# Designing a minibinder against a loop-and-helix site

A tryptophan, seated beside an arginine in a surface loop, marks the binding site on our target, a pyridoxamine 5'-phosphate oxidase family protein from an Anaerolineae bacterium. The binder is a helical protein of 92 residues. Every structure and every effect on binding described here comes from computation, not experiment.

Target sequence: MLDKLRDQALNTLAAGSTCTLSSSGPAGLQASVIPYRVADHKIYILIPTTSDHLFNLETEPRVILTTPEWQLTGTAAMIEPPPSLLALFTSQETRWQQWVEITPQRIQLEPGPSQPRITVDFQ

Starting binder: MSEEAKRFIAQVKRWFKDLADEHVGKVNAGMPEAEVRDKFRIAEKKLIEMIEKMAEGSDFTDEEKDEVARVVKRNAFGAGAEVKEALEEAAQ

A model of the two together, with the target as the first chain:
Amino acid sequence: MLDKLRDQALNTLAAGSTCTLSSSGPAGLQASVIPYRVADHKIYILIPTTSDHLFNLETEPRVILTTPEWQLTGTAAMIEPPPSLLALFTSQETRWQQWVEITPQRIQLEPGPSQPRITVDFQ
Amino acid sequence: MSEEAKRFIAQVKRWFKDLADEHVGKVNAGMPEAEVRDKFRIAEKKLIEMIEKMAEGSDFTDEEKDEVARVVKRNAFGAGAEVKEALEEAAQ
Repeated sequence: MLDKLRDQALNTLAAGSTCTLSSSGPAGLQASVIPYRVADHKIYILIPTTSDHLFNLETEPRVILTTPEWQLTGTAAMIEPPPSLLALFTSQETRWQQWVEITPQRIQLEPGPSQPRITVDFQ
Repeated sequence: MSEEAKRFIAQVKRWFKDLADEHVGKVNAGMPEAEVRDKFRIAEKKLIEMIEKMAEGSDFTDEEKDEVARVVKRNAFGAGAEVKEALEEAAQ
């Protein structure tokens, strides 16, 4: 049951393409609209190598991803991209970007104005 | 890889070492941690922007540009780690 709810939440995220990334740390509060992809129960993002988000993530890995339809709390790690994901991009698109993997901790879904918020924990 | 790209990569490594040494020196001279972190962040960003502009404006192949970018990412991380270690020692 819980695994089914988690899959449904991630399928909702996978239907979208951009979100707002929020981070905090030595560079202060940072928020940017970014594209994302969902794969293998993780969220993958590309952030410019010069981004203040990366400076924050070195000391504070907790992040929030938001859209009007959902909010995700998770932990970010700077990674080498999985080959299958890297294959979807040209070298020019990724060369000056840093891959970040976000492990979900909690997803809150907003299904509509007259419907209750749905919260899914990933722990 | 061309000799020109190899020489450029060696220069990039020297730039990040110099960046780290400069900011470790500021720590050792007693500059407050918040000021060191902010100055390092700004200087690192400018260095990366300069290297990116130089590499993308060059005749390097895509493979060579990819290697430059990998070296930048590795050495930026290393420089940050050196400065972080110096800040931790100064706090003891």

Each round makes substitutions in the binder and compares the result with the working design, the best one so far.

## Round 1

Problem: Binder E44, in helix 2, and G80, in helix 3, make no steady contact with the target. What are E44R and G80M likely to do to binding?

Solution: Likely enhance it, and this becomes the working design. R44 hydrogen-bonds to the backbone of target T49, and M80 lies against target F55 and E58. Binder F40 and K84 also join the interface, while D62 loses a backbone hydrogen bond to target R95. Longer side chains probably help by reaching unused surface, though either could be responsible.

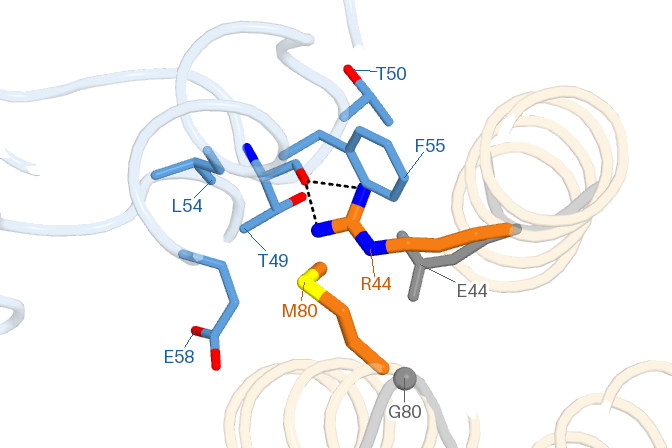
E44R and G80M near target T49, F55 and E58, with old side chains gray, new ones orange and target residues blue. Only one of the repeated predictions is pictured each time, with dashes for its possible hydrogen bonds; some don't hold up in repeat predictions, and the text doesn't count them.

## Round 2

Problem: Binder F40 rests on target F55, while F77 only grazes target E58. Do F40L and F77R damage the interface?

Solution: No, they likely benefit binding, and both carry forward. L40 keeps the F55 contact and R77 settles against target M78. Binder I48 gains target T49, although K84 loses its backbone hydrogen bond to target E58. Arginine's long, flexible chain may suit this spot better than a ring, but neither substitution is tested alone.

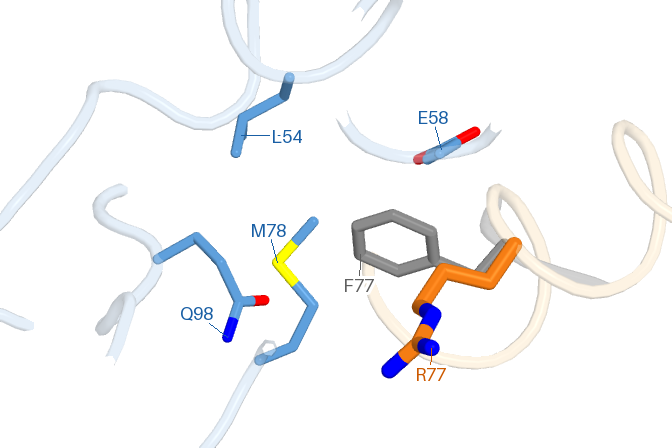
F77R with target E58, M78 and Q98.

## Round 3

Problem: Binder D62 hydrogen-bonds to target Q92 and forms a salt bridge with R95; binder M80 touches target F55 and E58. Do D62E and M80F cost us anything?

Solution: No predicted cost, but no gain, so the working design stays. E62 preserves the polar contacts and F80 adds target T59, while binder R44 loses its hydrogen bond. Each replacement keeps its predecessor's chemical character, which may explain the tie.

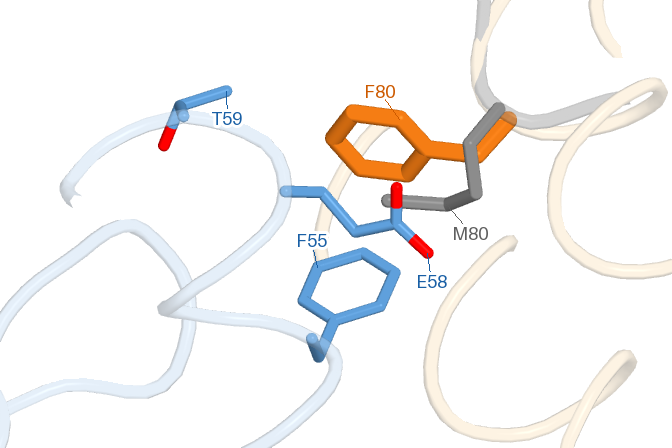
M80F with target F55, E58 and T59.

## Round 4

Problem: Binder R41 lies against target A27, D52 and F55, forming a salt bridge with D52. Binder K73 touches target T49 and hydrogen-bonds to the backbone of T94, R95 and Q97. What are R41Y and K73M likely to do?

Solution: Likely diminish binding greatly, so both are dropped. Y41 hydrogen-bonds to D52 and keeps F55, while M73 touches target T49 and Q98. Binder R37, L40 and I48 each lose a contact. Methionine cannot donate lysine's hydrogen bonds to backbone carbonyls, a plausible cost, although tyrosine may contribute too.

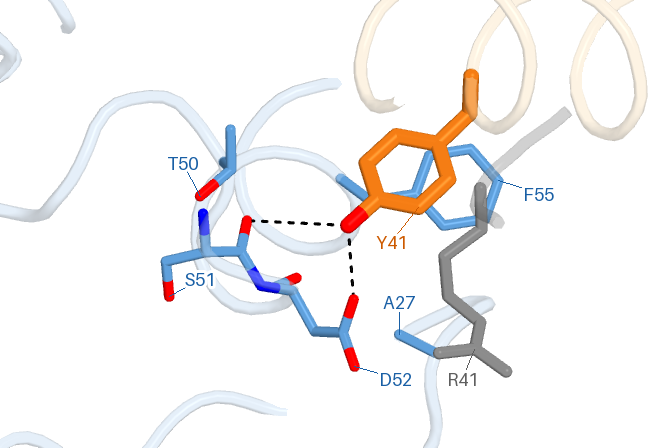
R41Y with target A27, D52 and F55.

## Round 5

Problem: Binder R44 hydrogen-bonds to the backbone of target T49, and M80 covers target F55 and E58. Do R44Q and M80I damage the interface?

Solution: No, binding likely holds, and the working design is unchanged. Q44 merely brushes F55, while I80 keeps methionine's partners. The R44 hydrogen bond seems dispensable, and position 80 appears to accept varied hydrophobic shapes.

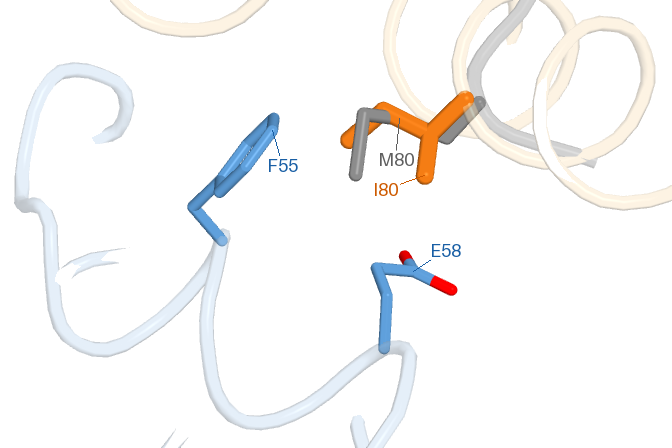
M80I with target F55 and E58.

## Round 6

Problem: Binder R41 pairs with target D52 and touches A27 and F55; binder E52 leans on target W96. Do R41Y and E52K cost us anything?

Solution: Yes, predicted binding falls, and neither is kept. Y41 retains only F55, while K52 still touches W96. Binder R37, L40 and I48 lose the same contacts as in round 4. That repetition suggests tyrosine unsettles helix 2, although it is never tried alone.

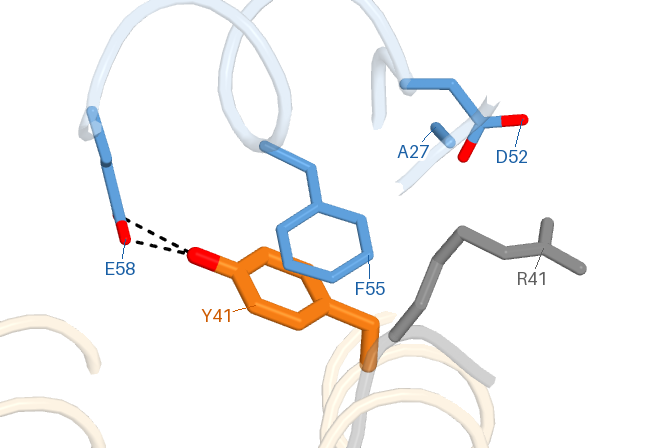
R41Y with target A27, D52, F55 and E58.

## Round 7

Problem: Binder K39 has no steady target contact, and D62 engages target Q92 and R95. What are K39R and D62E likely to do?

Solution: Likely nothing, so the working design stands. R39 remains outside the interface, and E62 keeps the R95 salt bridge but loses Q92. Both charges are preserved, and the Q92 hydrogen bond seems to matter little.

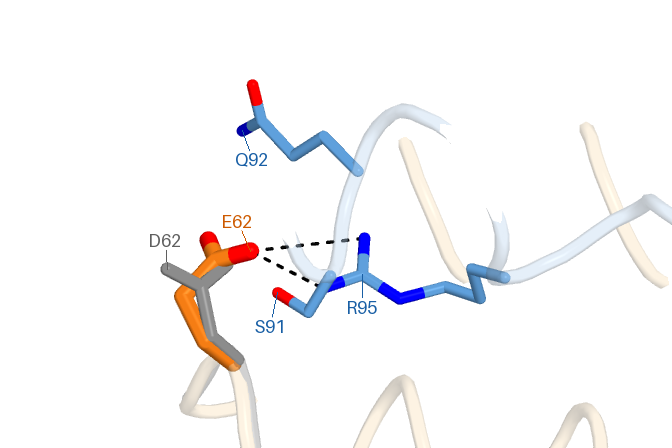
D62E with target S91, Q92 and R95.

## Round 8

Problem: Binder R41 contacts target A27, D52 and F55, and binder E52 touches target W96. Do R41W and E52S damage the interface?

Solution: No, binding likely holds, and we keep the working design. W41 hydrogen-bonds to D52 and lies against target L54 and F55, while S52 still meets W96. Binder R37, L40 and R77 lose contacts, for which the broad indole ring may compensate. Neither bulk nor lost charge, then, readily explains the tyrosine results.

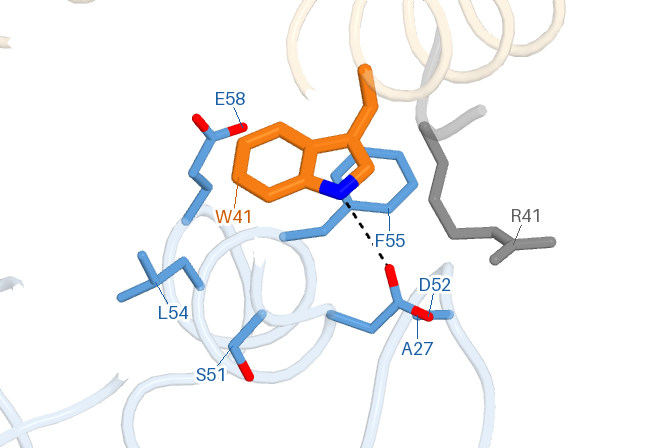
R41W with target D52, L54 and F55.

## Round 9

Problem: Binder E56 and D66 both form salt bridges with target R95, and E56 also touches and hydrogen-bonds to target W96. Do E56M and D66E cost us anything?

Solution: Yes, binding is predicted to weaken, so both are discarded. M56 makes no steady contact, while E66 keeps its salt bridge and presses against target S91 and R95. The missing E56 contacts are one candidate cause, but the longer acid at 66 could also fit less well.

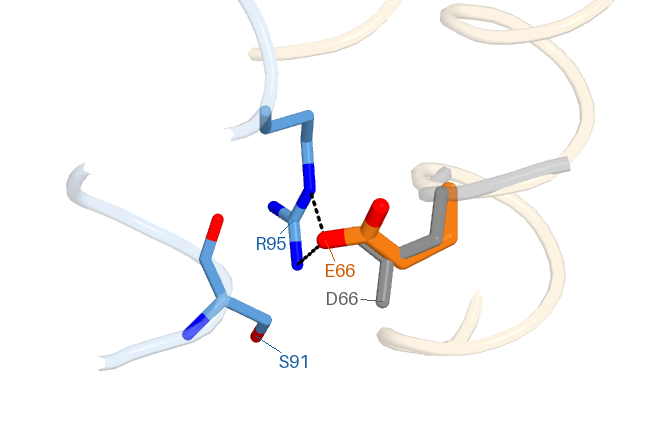
D66E with target S91 and R95.

## Round 10

Problem: Binder E52 rests on target W96, and D62 engages target Q92 and R95. What are E52K and D62N likely to do?

Solution: Likely nothing, and neither is adopted. K52 keeps W96, and N62 makes only a hydrogen bond to R95. Position 52 probably touches the ring through its carbon chain, making its charge secondary.

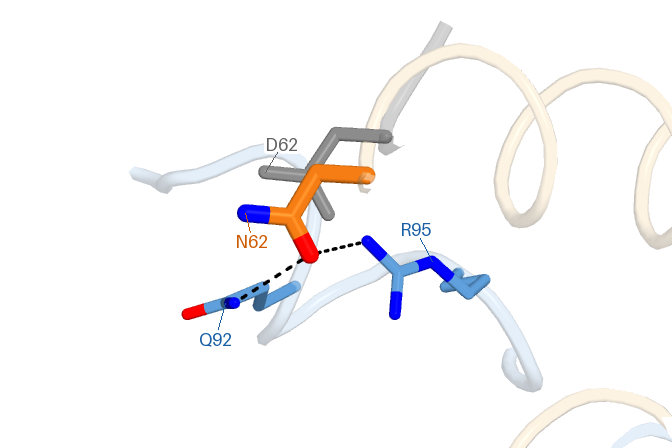
D62N with target Q92 and R95.

## Round 11

Problem: Binder D62 hydrogen-bonds to target Q92 and pairs with R95. Does D62N alone damage the interface?

Solution: No, binding likely holds, and the working design stays. N62 again hydrogen-bonds to R95. A neutral amide apparently suffices, perhaps because binder E56 and D66 still offer that arginine negative charge.

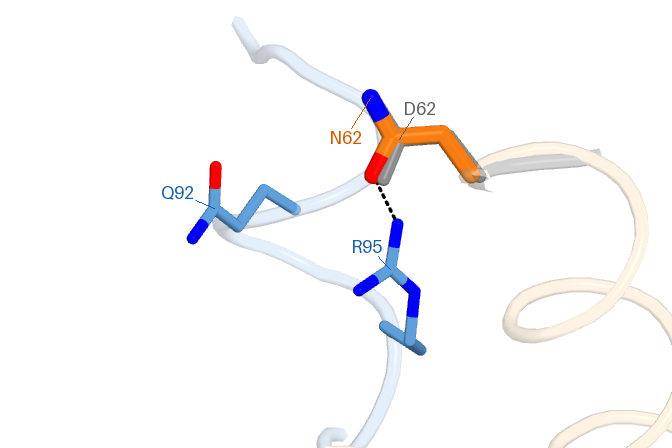
D62N on its own, with target Q92 and R95.

## Round 12

Problem: Binder E52 touches target W96, and K65 runs alongside target R95. Do E52K and K65G cost us anything?

Solution: No cost is predicted, nor any gain, so neither carries forward. K52 keeps W96, G65 scarcely reaches R95, and binder E56 loses its salt bridge and hydrogen bond. Removing a positive charge beside R95 might offset these losses, or the contacts may simply matter little.

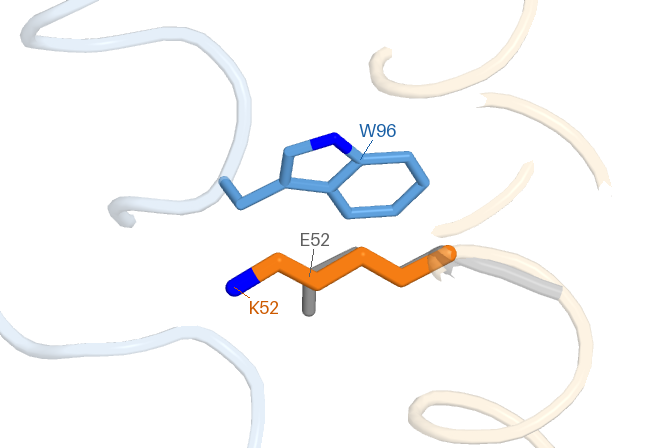
E52K with target W96.

## Round 13

Problem: Binder I48 sits against target T49 and T50, while E56 engages target R95 and W96. What are I48Y and E56R likely to do?

Solution: Likely diminish binding sharply, and both are rejected. Y48 still meets the threonines, R56 only skims W96, and binder R77 loses target M78. Arginine at 56 may repel R95, and tyrosine may crowd the threonine loop; this pair cannot separate the two effects.

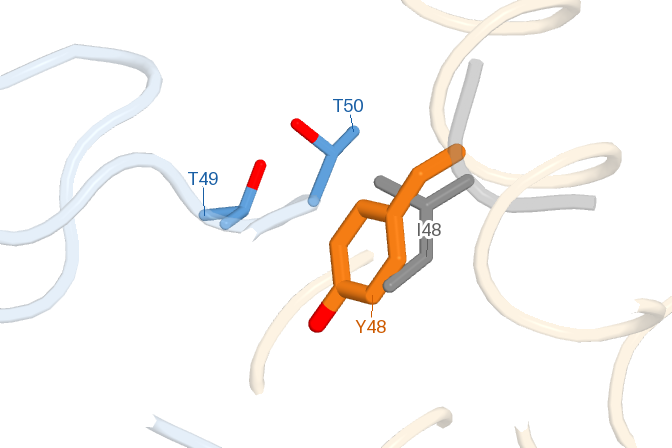
I48Y with target T49 and T50.

## Round 14

Problem: Binder R37, in helix 2, touches target P26. Does R37Y damage the interface?

Solution: No, it likely benefits binding, and it enters the working design. Y37 contacts both P26 and target F55. Binder R44 also meets F55, giving up its hydrogen bond to target T49. This single substitution earns the credit, probably because an aromatic ring fits well against proline and phenylalanine, burying nonpolar surface.

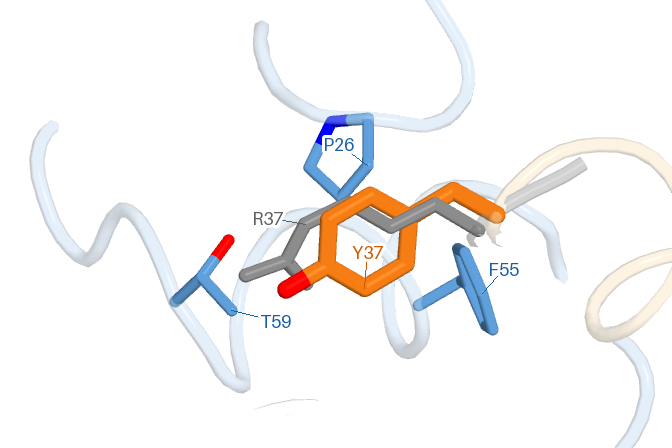
R37Y with target P26, F55 and T59.

## Round 15

Problem: Binder D62 forms a salt bridge with target R95, and R77 lies against target M78. Do D62Y and R77N cost us anything?

Solution: Yes, some predicted binding is lost, so the working design stands. Y62 rests on target Q92 instead, and the shorter N77 hardly reaches target E58 or M78. Binder R44 trades a salt bridge with E58 for its earlier T49 hydrogen bond. Since asparagine was tolerated at 62, lost charge there is an unlikely explanation; tyrosine's bulk or reduced reach at 77 may matter more.

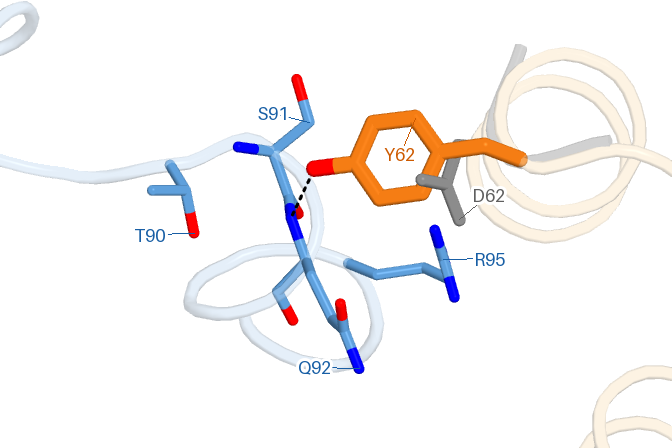
D62Y with target Q92 and R95.

## Round 16

Problem: Binder E56, at the end of helix 2, pairs with target R95 and hydrogen-bonds to W96. What is E56P likely to do?

Solution: Likely nothing, and it is not kept. P56 makes no steady contact, and binder I48 loses target T49. The contacts do not explain this tolerance, but it suggests that losing E56's interactions is not enough to account for rounds 9 and 13.

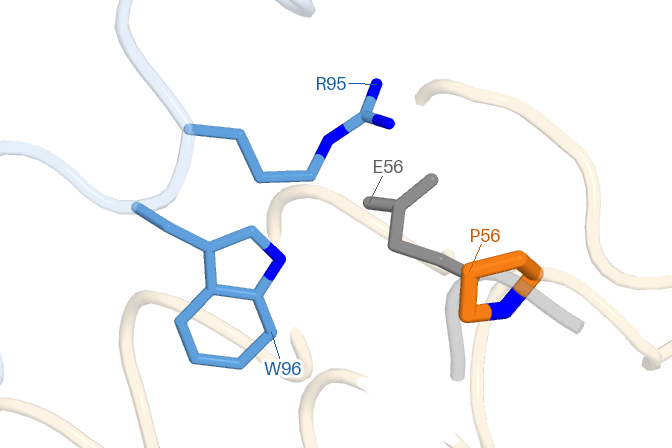
E56P with target R95 and W96.

## Round 17

Problem: Binder G25, in helix 1, has no steady target contact, while A69 nestles against target R95 and W96. Do G25R and A69G damage the interface?

Solution: No, binding likely holds, and the working design remains. R25 makes no steady contact either, G69 barely meets the loop, and binder V72 loses W96. Binder A55 and E56 now press against W96, and E52 hydrogen-bonds to target T49, so rearrangement may make up the difference.

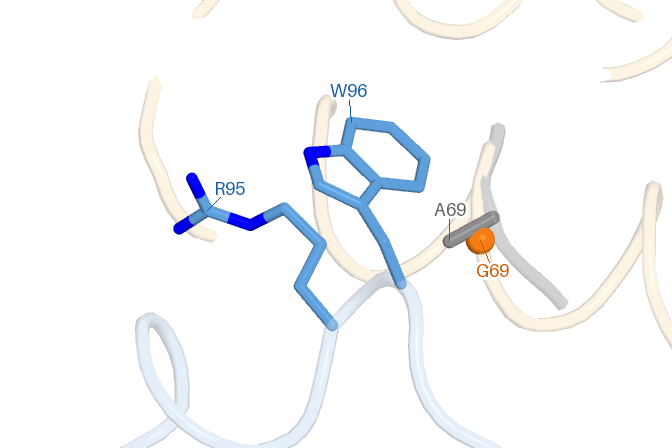
A69G with target R95 and W96.

## Round 18

Problem: Binder R41 touches target A27, D52 and F55, with a salt bridge to D52. Does R41K cost us anything?

Solution: No predicted cost or gain, so R41 stays. K41 keeps A27 and F55 but loses D52. The salt bridge appears dispensable, perhaps because binder K45 also pairs with that aspartate.

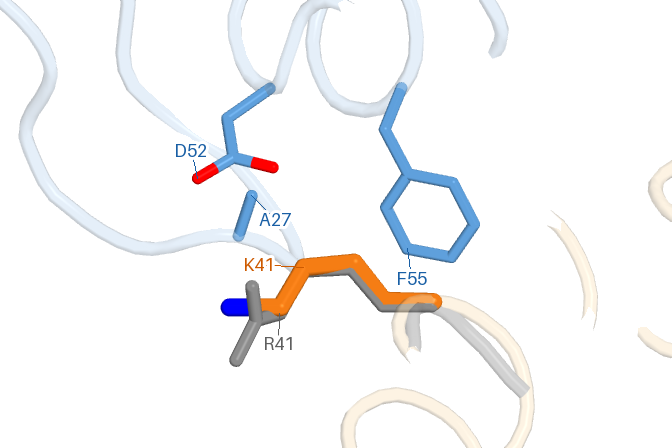
R41K with target A27, D52 and F55.

## The best design

The design from round 14 is best overall, carrying R37Y, F40L, E44R, F77R and G80M. Its modelled interface is confident, and its predicted binding is far better than the start's.

Final binder: MSEEAKRFIAQVKRWFKDLADEHVGKVNAGMPEAEVYDKLRIARKKLIEMIEKMAEGSDFTDEEKDEVARVVKRNARGAMAEVKEALEEAAQ

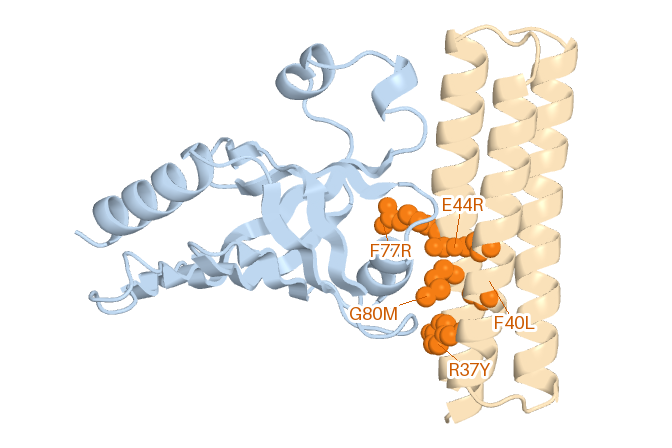
The final complex, with the target pale blue, the binder pale orange and side chains that differ from the start as orange spheres.

## What this target wants

The predictions favor enclosing target F55 with binder positions 37, 40, 41, 44 and 80. Tyrosine at 37, spanning target P26 and F55, has the clearest support. Leucine serves at 40, and methionine, isoleucine or phenylalanine at 80. Arginine at 44 can reach target E58, although glutamine is tolerated. Position 41 accepts arginine, lysine or tryptophan, with binder K45 nearby to pair with target D52.

Around target R95 and W96, the favored design combines acids at binder 56, 62 and 66 with nonpolar contact from A69 and V72. The charge at 56 or 62 can be spared individually, and position 52 is permissive. The predictions also favor keeping binder I48 against target T49 and T50, K73 bonded to the target backbone, and the long R77 against target M78.

They argue against tyrosine at 41 and against the pairs I48Y with E56R, E56M with D66E, and D62Y with R77N. K73M also warrants caution. All of these appear only in combination, so their individual costs remain uncertain.